The starting design is a 66-residue minibinder whose two helices lie against a helical face of Regulator of sigma D, from Pseudomonadota. All binding outcomes here are predictions drawn from computed structures of the complex, and nothing has been measured.

Target sequence: MMHSTFLSSVKTADRLVQKWLQGSQNLMIALNHLCHLRPFYPENQPLVLESLQEFCQTMVDYVSLGHFVVYEHIVNVIELCQPSQTDIPKDLLKQLLQSTAEALDFNDKYQTNPDLKTLDKDLSSLAEHIAQRLEWEGWLLEIYRSAKAWRYLPAKTA

Starting binder: MIEELLDVDPSKFSEEEWESYRERATRAIKFLMRIIEDIDDPEEKDELIKIKIRLMRAYMKRLMKR

The predicted pose of the binder on its target:
């Protein structure tokens, strides 16, 4: 039986990545539900506000999971596998921090006294930011998977 | 404890002081994430979520400057 802190760290990070990917799917489902209520007419306001609250809660949960649970485990494994190649993950984390700040600004604006007159424009802008965020997260995940593959080459199949 | 983490000015922190702050802020946010899952009262839960968001914003703003 293998008893390695490295293998334990990889197992933990892999489990958290699976939870993270489910979270991104839930985020996109919630975003799509809200976007499908367009146009935001006054007659639909109670339904729009309910969907908006659900979306904001999902979004805040997702960014929290990334920054305070998932990213640290991913970066730890990358650093264990490729300690000289930490600049790219750090640059990605800076981009993710800015993206999270924008998500929290949206949440603050629409938490109290939401103005549906601005929602359509703000939601379109946020959707573009989320798409860019998911691309950065995809790159971070690719770096993680690549770093693991290099470490495992002698232990498994070609 | 939470008010202490919100009111700090880390711009002049040494590396040790910064690392201590980072550990404490991260631990507080993770604690809030955990207990929020267990709160049934919606008003109480919402209050804790607001506190978590305030800590997150402060921490992330300070990280971006570091």
């Amino acid at each position: 039986m293998m008893h390695s802190t490295f293998l334990s760290s990889v197992k933990t990070a892999d489990r958290l990545v699976q939870k993270w990917l489910q979270g991104s799917q839930n985020l996109m489902i919630a975003l799509n539900h809200l976007c499908h209520l367009r146009p935001f007419y006054p007659e639909n306001q109670p339904l729009v506000l309910e969907s908006l609250q659900e979306f904001c809660q999902t979004m805040v949960d997702y960014v929290s999971l990334g920054h305070f649970v998932v990213y640290e485990h991913i970066v730890n494994v990358i650093e264990l596998c490729q300690p000289s190649q930490t600049d790219i993950p750090k640059d990605l984390l800076k981009q993710l921090l800015q993206s999270t700040a924008e998500a929290l600004d949206f949440n603050d604006k629409y938490q109290t006294n939401p103005d549906l007159k601005t929602l359509d424009k703000d939601l379109s802008s946020l959707a573009e930011h989320i798409a860019q965020r998911l691309e950065w997260e995809g790159w971070l995940l690719e770096i993680y998977r690549s770093a693991k593959a290099w470490r495992y080459l002698p232990a498994k199949t070609a | 404890m939470i008010e202490e983490l919100l009111d700090v000015d880390p711009s002049k922190f040494s590396e040790e002081e910064w690392e201590s702050y980072r550990e404490r802020a991260t631990r507080a946010i993770k604690f809030l994430m955990r207990i929020i899952e267990d709160i049934d009262d919606p008003e109480e839960k919402d209050e804790l979520i607001k506190i978590k968001i305030r800590l997150m914003r402060a921490y992330m703003k300070r990280l971006m400057k570091r």

From the binder's first helix, Ile29, Lys30 and Met33 gather around the target's Phe68. On the second, Met56, Tyr59, Met60, Leu63 and Met64 cover a largely hydrophobic patch that includes the target's Phe68, Leu97 and Leu104. Binder Lys52 hydrogen-bonds to target Ser64, and binder Arg57 forms salt bridges with target Asp105 and Asp108. Each mutant is built on the incumbent, the best design so far, and compared with it. Replacements are always in the binder.

The first mutant is Asp46→Lys, at a second-helix residue that grazes the target's Gln111. It is predicted to bind more tightly than the start and becomes the incumbent. The lysine finds no lasting partner, so contacts do not explain the gain, though reversing the charge may suit this acidic face.

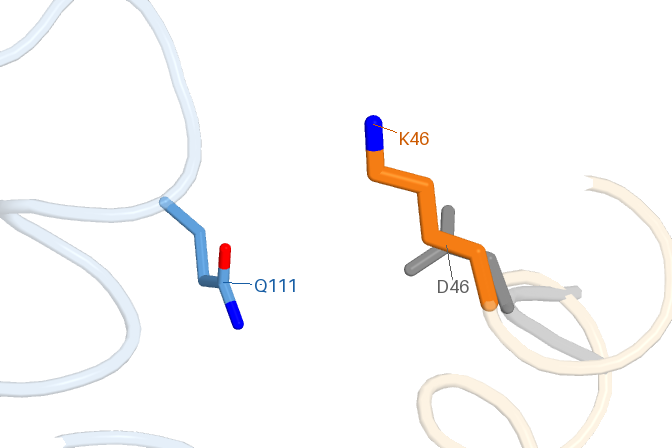
Asp46→Lys beside target Gln111, with the old side chain gray, the new one orange and target residues blue. These views use one predicted model apiece and draw its polar contacts as dashes; only those that persist from model to model count as bonds in the text.

Met56 rests against the target's Ser64, Phe68 and Leu104. With Met56→Leu, predicted affinity falls sharply, and the model cannot place the binder reliably. Leucine is shorter and branched, and probably cannot follow this surface as flexible methionine does.

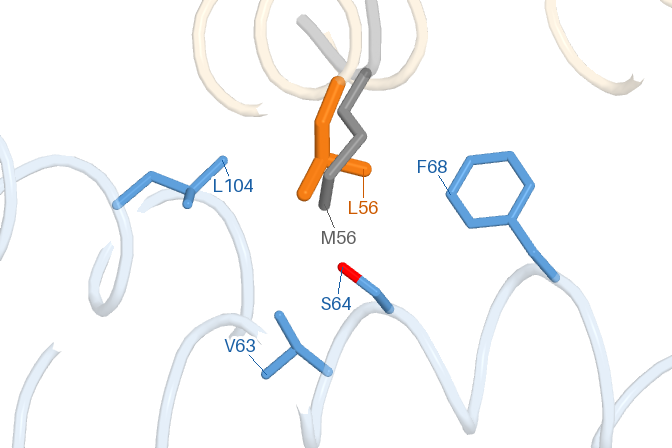
Met56→Leu among target Val63, Ser64, Phe68 and Leu104.

Ile29→Asn and Lys61→Leu come together. Ile29 leans on the target's Phe68, while Lys61 has no stable partner. The binder is now expected to bind much less readily. Asn29 still meets Phe68 and Leu61 stays uninvolved, but binder Met33 leaves target Ser64 and binder Ile53 leaves target Leu104. The pair alone cannot show which replacement is responsible.

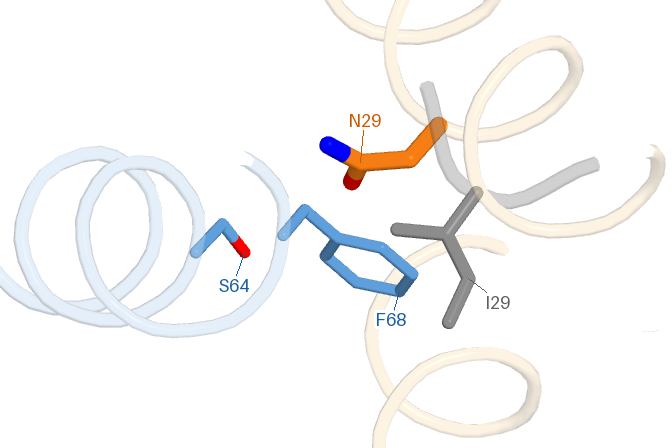
Ile29→Asn with target Ser64 and Phe68.

Met33→Lys and Tyr59→Phe alter residues that touch the target's Ser64 and Val69, and its Phe68, respectively. In silico, this looks like a downgrade. Lys33 lies against target Asp61, Phe59 stays on Phe68, and binder Lys52 loses its hydrogen bond to Ser64. The shifted contacts may matter, but neither replacement is isolated.

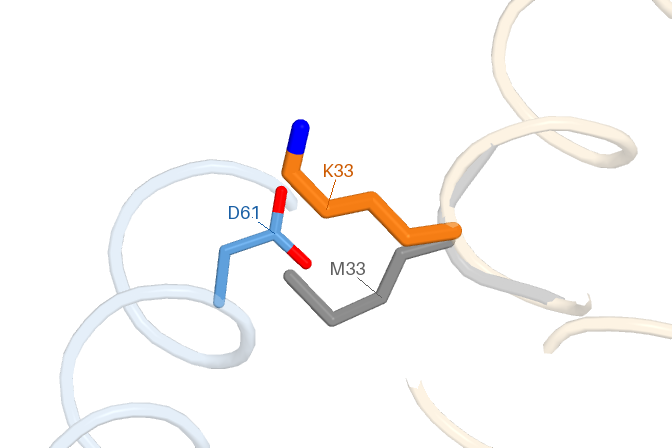
Met33→Lys near target Asp61, with the old binder laid onto the new pose.

Ile29→Asn is next made alone, again replacing the isoleucine on the target's Phe68. Predicted binding is far looser than the incumbent's. Asn29 keeps that contact and hydrogen-bonds to target Ser64, while binder Met33 and Lys52 both lose Ser64. In this background, the asparagine may disturb its neighbors' hold on the target.

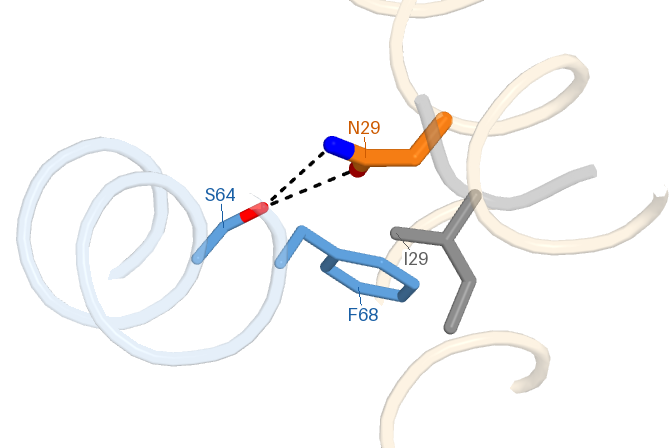
Ile29→Asn alone, beside target Ser64 and Phe68.

In the incumbent, Lys52 forms a salt bridge with the target's Asp61 and a hydrogen bond with its Ser64. With Lys52→Leu, computed affinity drops steeply. No dependable pose emerges, plausibly because leucine can supply neither polar interaction.

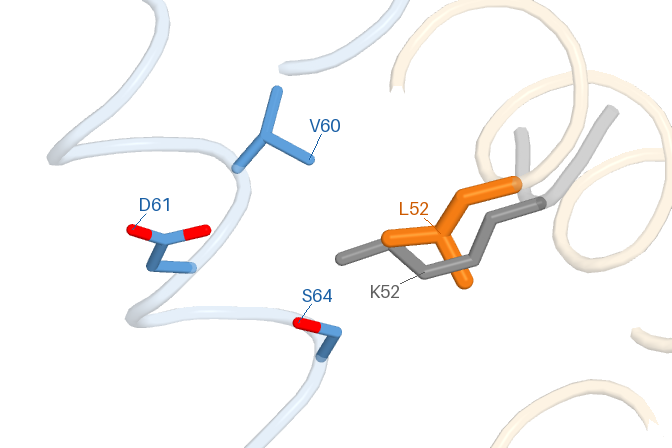
Lys52→Leu facing target Val60, Asp61 and Ser64.

Lys30→Asp changes a residue that now only brushes the target's Phe68 and Glu72. The mutant is predicted to bind far less readily, and its placement is uncertain. A carboxylate near Glu72 may be repelled, however light the lysine's contact was.

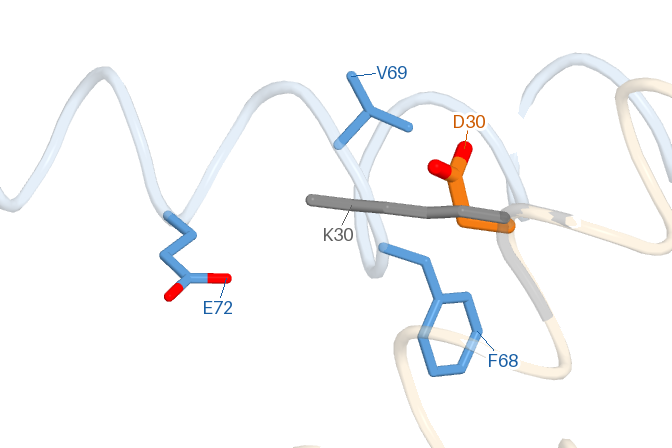
Lys30→Asp near target Phe68, Val69 and Glu72.

Ile36→Gly and Glu37→Trp replace first-helix residues with no consistent target contact. Checked computationally, the pair looks like a major upgrade and is carried forward. Gly36 skims target Gln57, and Trp37 lightly touches Gln57, Thr58 and Asp61. Binder Met33 moves from target Ser64 to Asp61, binder Ile29 reaches Ser64, and binder Arg22 pairs with target Glu72. Trading an acid near Asp61 for a broad ring may help, and glycine may make room, but the credit belongs to the pair.

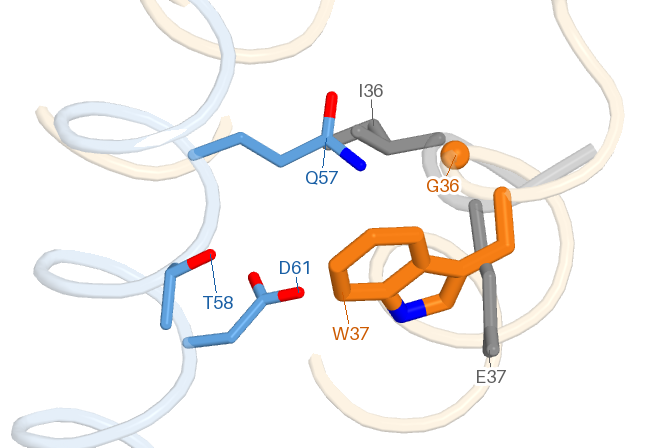
Ile36→Gly and Glu37→Trp by target Gln57, Thr58 and Asp61, with the old binder laid onto the new pose.

Tyr59→Phe, alone this time, removes the hydroxyl from a ring lying on the target's Phe68. Binding is likely on par with the incumbent, which stays. Phe59 keeps the contact and binder Leu63 reaches target His67, so the hydroxyl seems dispensable.

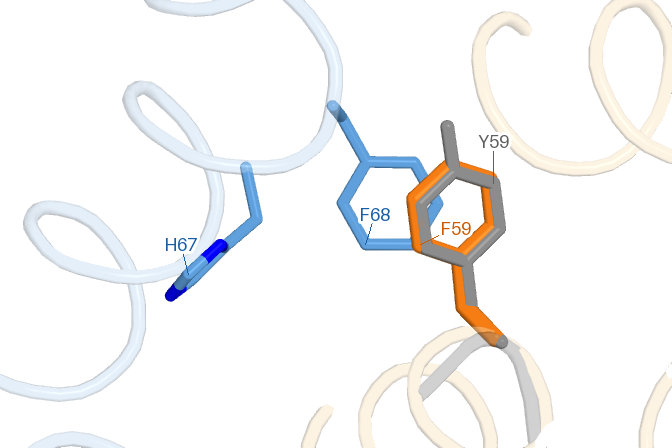
Tyr59→Phe with target His67 and Phe68.

Arg22 forms a salt bridge with the target's Glu72, and Met33 lies against its Asp61. With Arg22→Lys and Met33→Lys, predicted affinity stays about where it was, and neither is kept. Each lysine retains its predecessor's partner, which probably explains the tolerance.

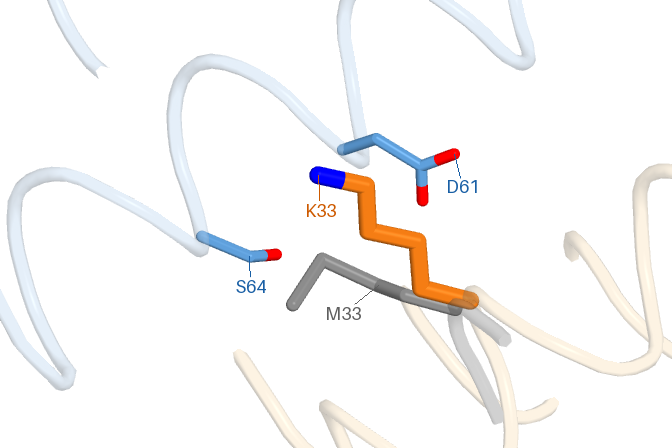
Met33→Lys near target Asp61 and Ser64.

Lys52→Gly removes a side chain that runs along the target's Val60 and pairs with its Asp61. The binder is expected to bind much less readily, and the model settles on no trustworthy arrangement. Glycine gives up both charge and packing, and may also loosen the helix.

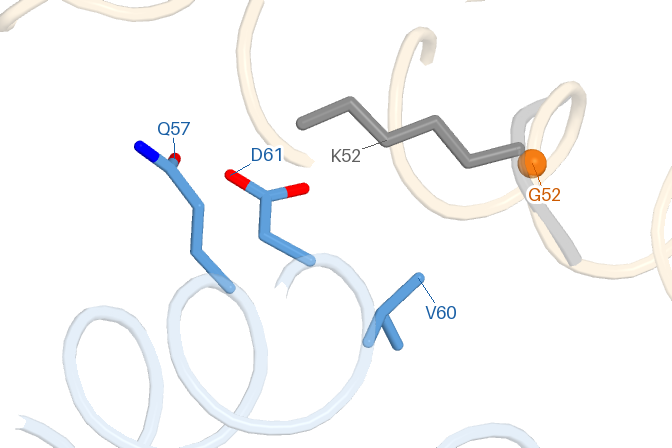
Lys52→Gly with target Gln57, Val60 and Asp61, the mutant laid onto the earlier pose.

Arg22→Gln takes the charge from the partner of the target's Glu72. In silico it looks like a wash, and the incumbent stands. Gln22 hydrogen-bonds to Glu72, suggesting that a neutral donor is enough.

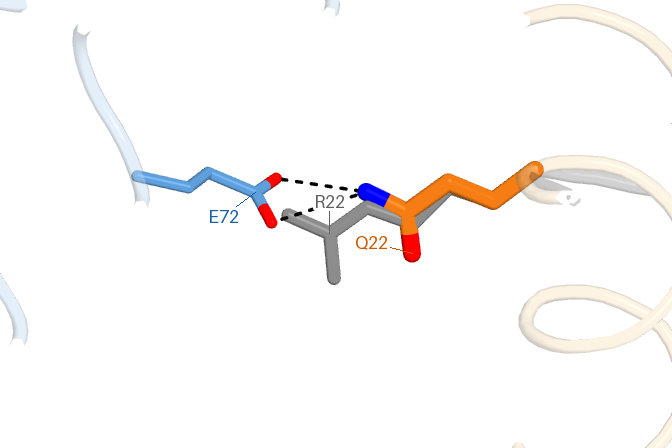
Arg22→Gln opposite target Glu72.

Lys52→Gly is then combined with Met56→Leu. The lysine holds the target's Val60 and Asp61, and the methionine spans its Ser64, His67, Phe68, Thr100 and Leu104. Binding is likely far looser than the incumbent's. Gly52 has no lasting contact and Leu56 reaches only Phe68 and Leu104, consistent with each replacement's poor showing alone.

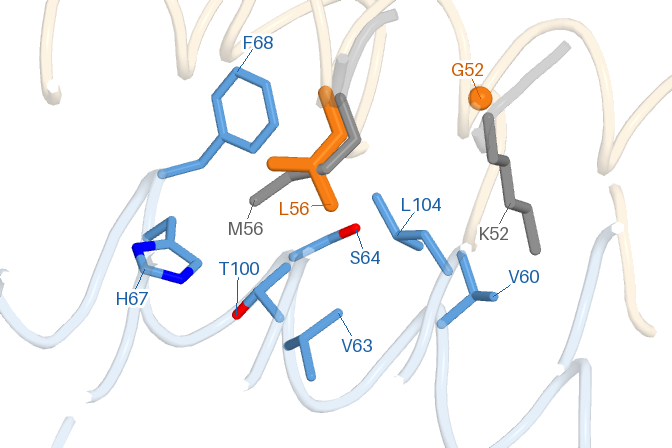
Lys52→Gly and Met56→Leu with target Val60, Val63, Ser64, His67, Phe68, Thr100 and Leu104.

Lys52→Asn and Tyr59→Trp change the partner of the target's Val60 and Asp61 and the ring on its Phe68. With both, modeled affinity falls a long way. Asn52 keeps Val60 and hydrogen-bonds to target Ser64 but has no salt bridge. Trp59 spreads onto target His67 and Leu97, and first-helix contacts shift. The missing charge is a plausible cause, though the bulkier ring may contribute.

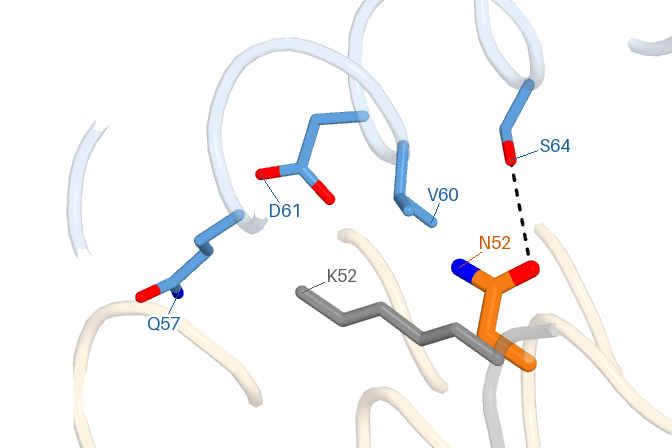
Lys52→Asn with target Gln57, Val60, Asp61 and Ser64.

Arg22→Phe again alters the residue paired with the target's Glu72. This mutant is predicted to bind far less readily and has no well-defined pose. Unlike arginine, lysine or glutamine, phenylalanine offers the carboxylate no hydrogen-bond donor, a likely reason.

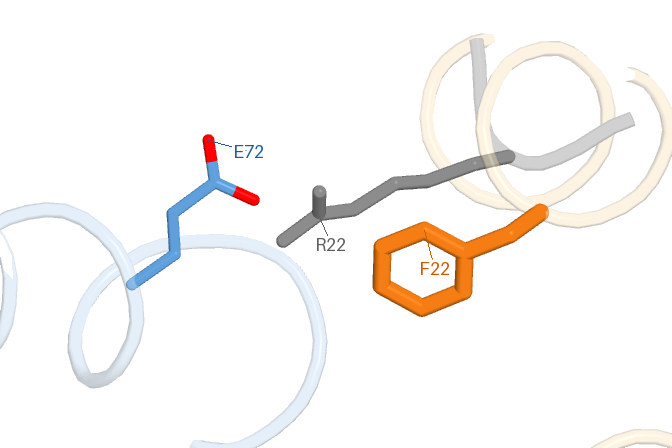
Arg22→Phe opposite target Glu72.

Ile29→Asn returns, now alongside Gly36 and Trp37, where the isoleucine touches the target's Ser64 and Phe68. Computationally it looks like an upgrade, and it becomes the incumbent. Asn29 keeps only Phe68, while binder Ala25, Lys45 and Lys50 gain target Phe68, Gln57 and Gln111, respectively. The contacts do not fully explain the reversal. Perhaps, with Met33 and Lys52 already away from Ser64, the asparagine has less to disturb.

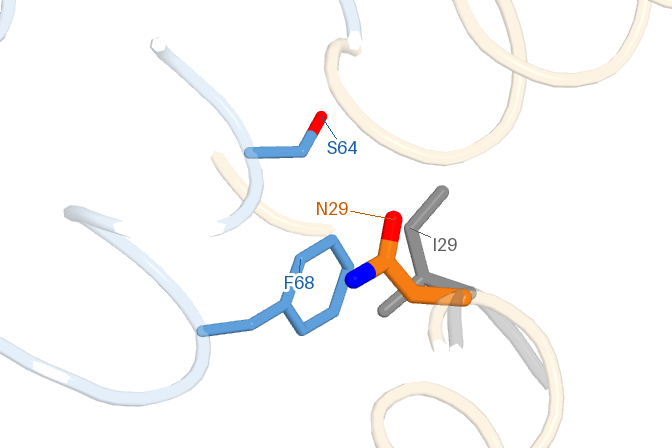
Ile29→Asn in the Gly36/Trp37 background, with target Ser64 and Phe68.

Arg34→Lys is paired with Lys52→Gln. Arg34 has no regular target contact, whereas Lys52 hydrogen-bonds to the target's Gln57, lies along Val60 and bridges to Asp61. Predicted binding is much looser than the incumbent's. Lys34 stays uninvolved, and Gln52 keeps the same partners, with a neutral hydrogen bond in place of the salt bridge. That points to the charge, although two residues changed.

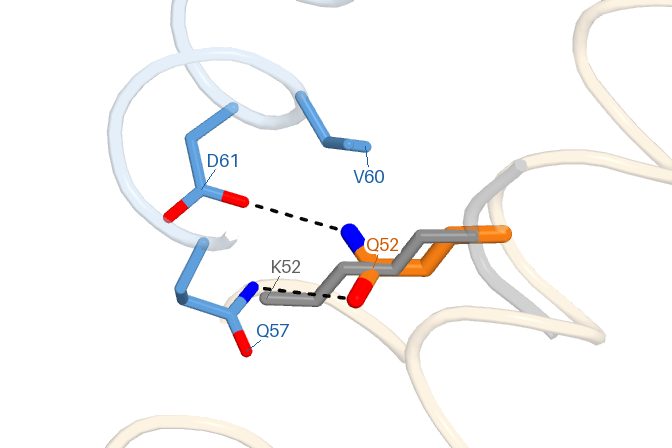
Lys52→Gln with target Gln57, Val60 and Asp61.

Glu47→Arg, at another position without a stable partner, accompanies Lys52→Gln, which again replaces the lysine held by the target's Gln57, Val60 and Asp61. Computed affinity drops sharply. Arg47 finds no partner, Gln52 again hydrogen-bonds to Gln57 and Asp61, and binder Pro42, Lys45 and Lys46 lose contacts. A similar loss with different companions strengthens the suspicion that Lys52's charge matters.

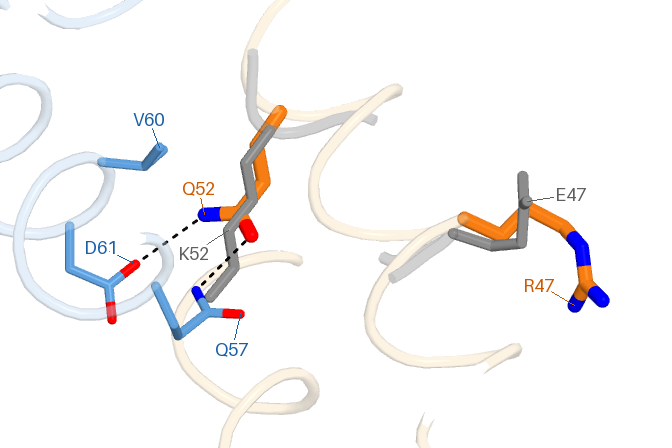
Glu47→Arg and Lys52→Gln with target Gln57, Val60 and Asp61.

The best design overall carries Ile29→Asn, Ile36→Gly, Glu37→Trp and Asp46→Lys. Its interface is modeled with confidence, and it is predicted to bind far better than the start.

Final binder: MIEELLDVDPSKFSEEEWESYRERATRANKFLMRIGWDIDDPEEKKELIKIKIRLMRAYMKRLMKR

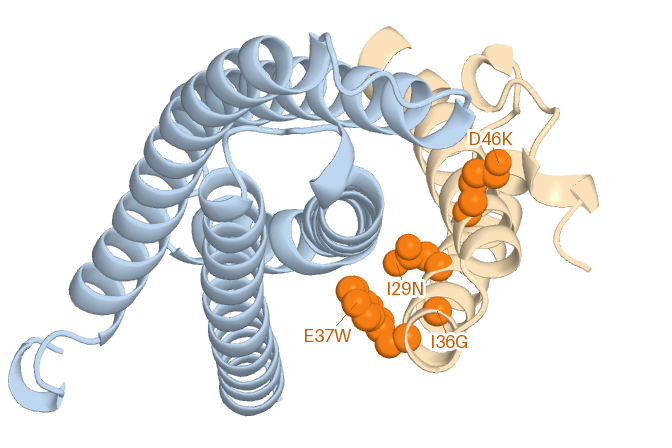
The final complex, with the target pale blue, the binder pale orange and side chains that differ from the start as orange spheres.

The predictions favor a hydrophobic center with polar and basic residues facing the surrounding acids. At binder position 56, flexible methionine suits the surface formed by the target's Ser64, His67, Phe68 and Leu104. Position 59 accepts tyrosine or phenylalanine against Phe68. Binder Met60, Leu63 and Met64 cover target Leu97, and binder Arg57 pairs with target Asp105 and Asp108, though these were never varied.

Binder position 52 favors a long, positive side chain against the target's Val60 and Asp61, as every mutant lacking the lysine fares far worse. Position 22 favors a hydrogen-bond donor for target Glu72, charged or not, and lysine beats aspartate at 46. Gly36 and Trp37 are favored together, with the final model placing the tryptophan along the target's Glu54, Gln57 and Thr58 and hydrogen-bonding it to Asp61. Asn29 helps only once that pair is present. The predictions argue against leucine at 56, aspartate at 30, phenylalanine at 22 and an uncharged residue at 52.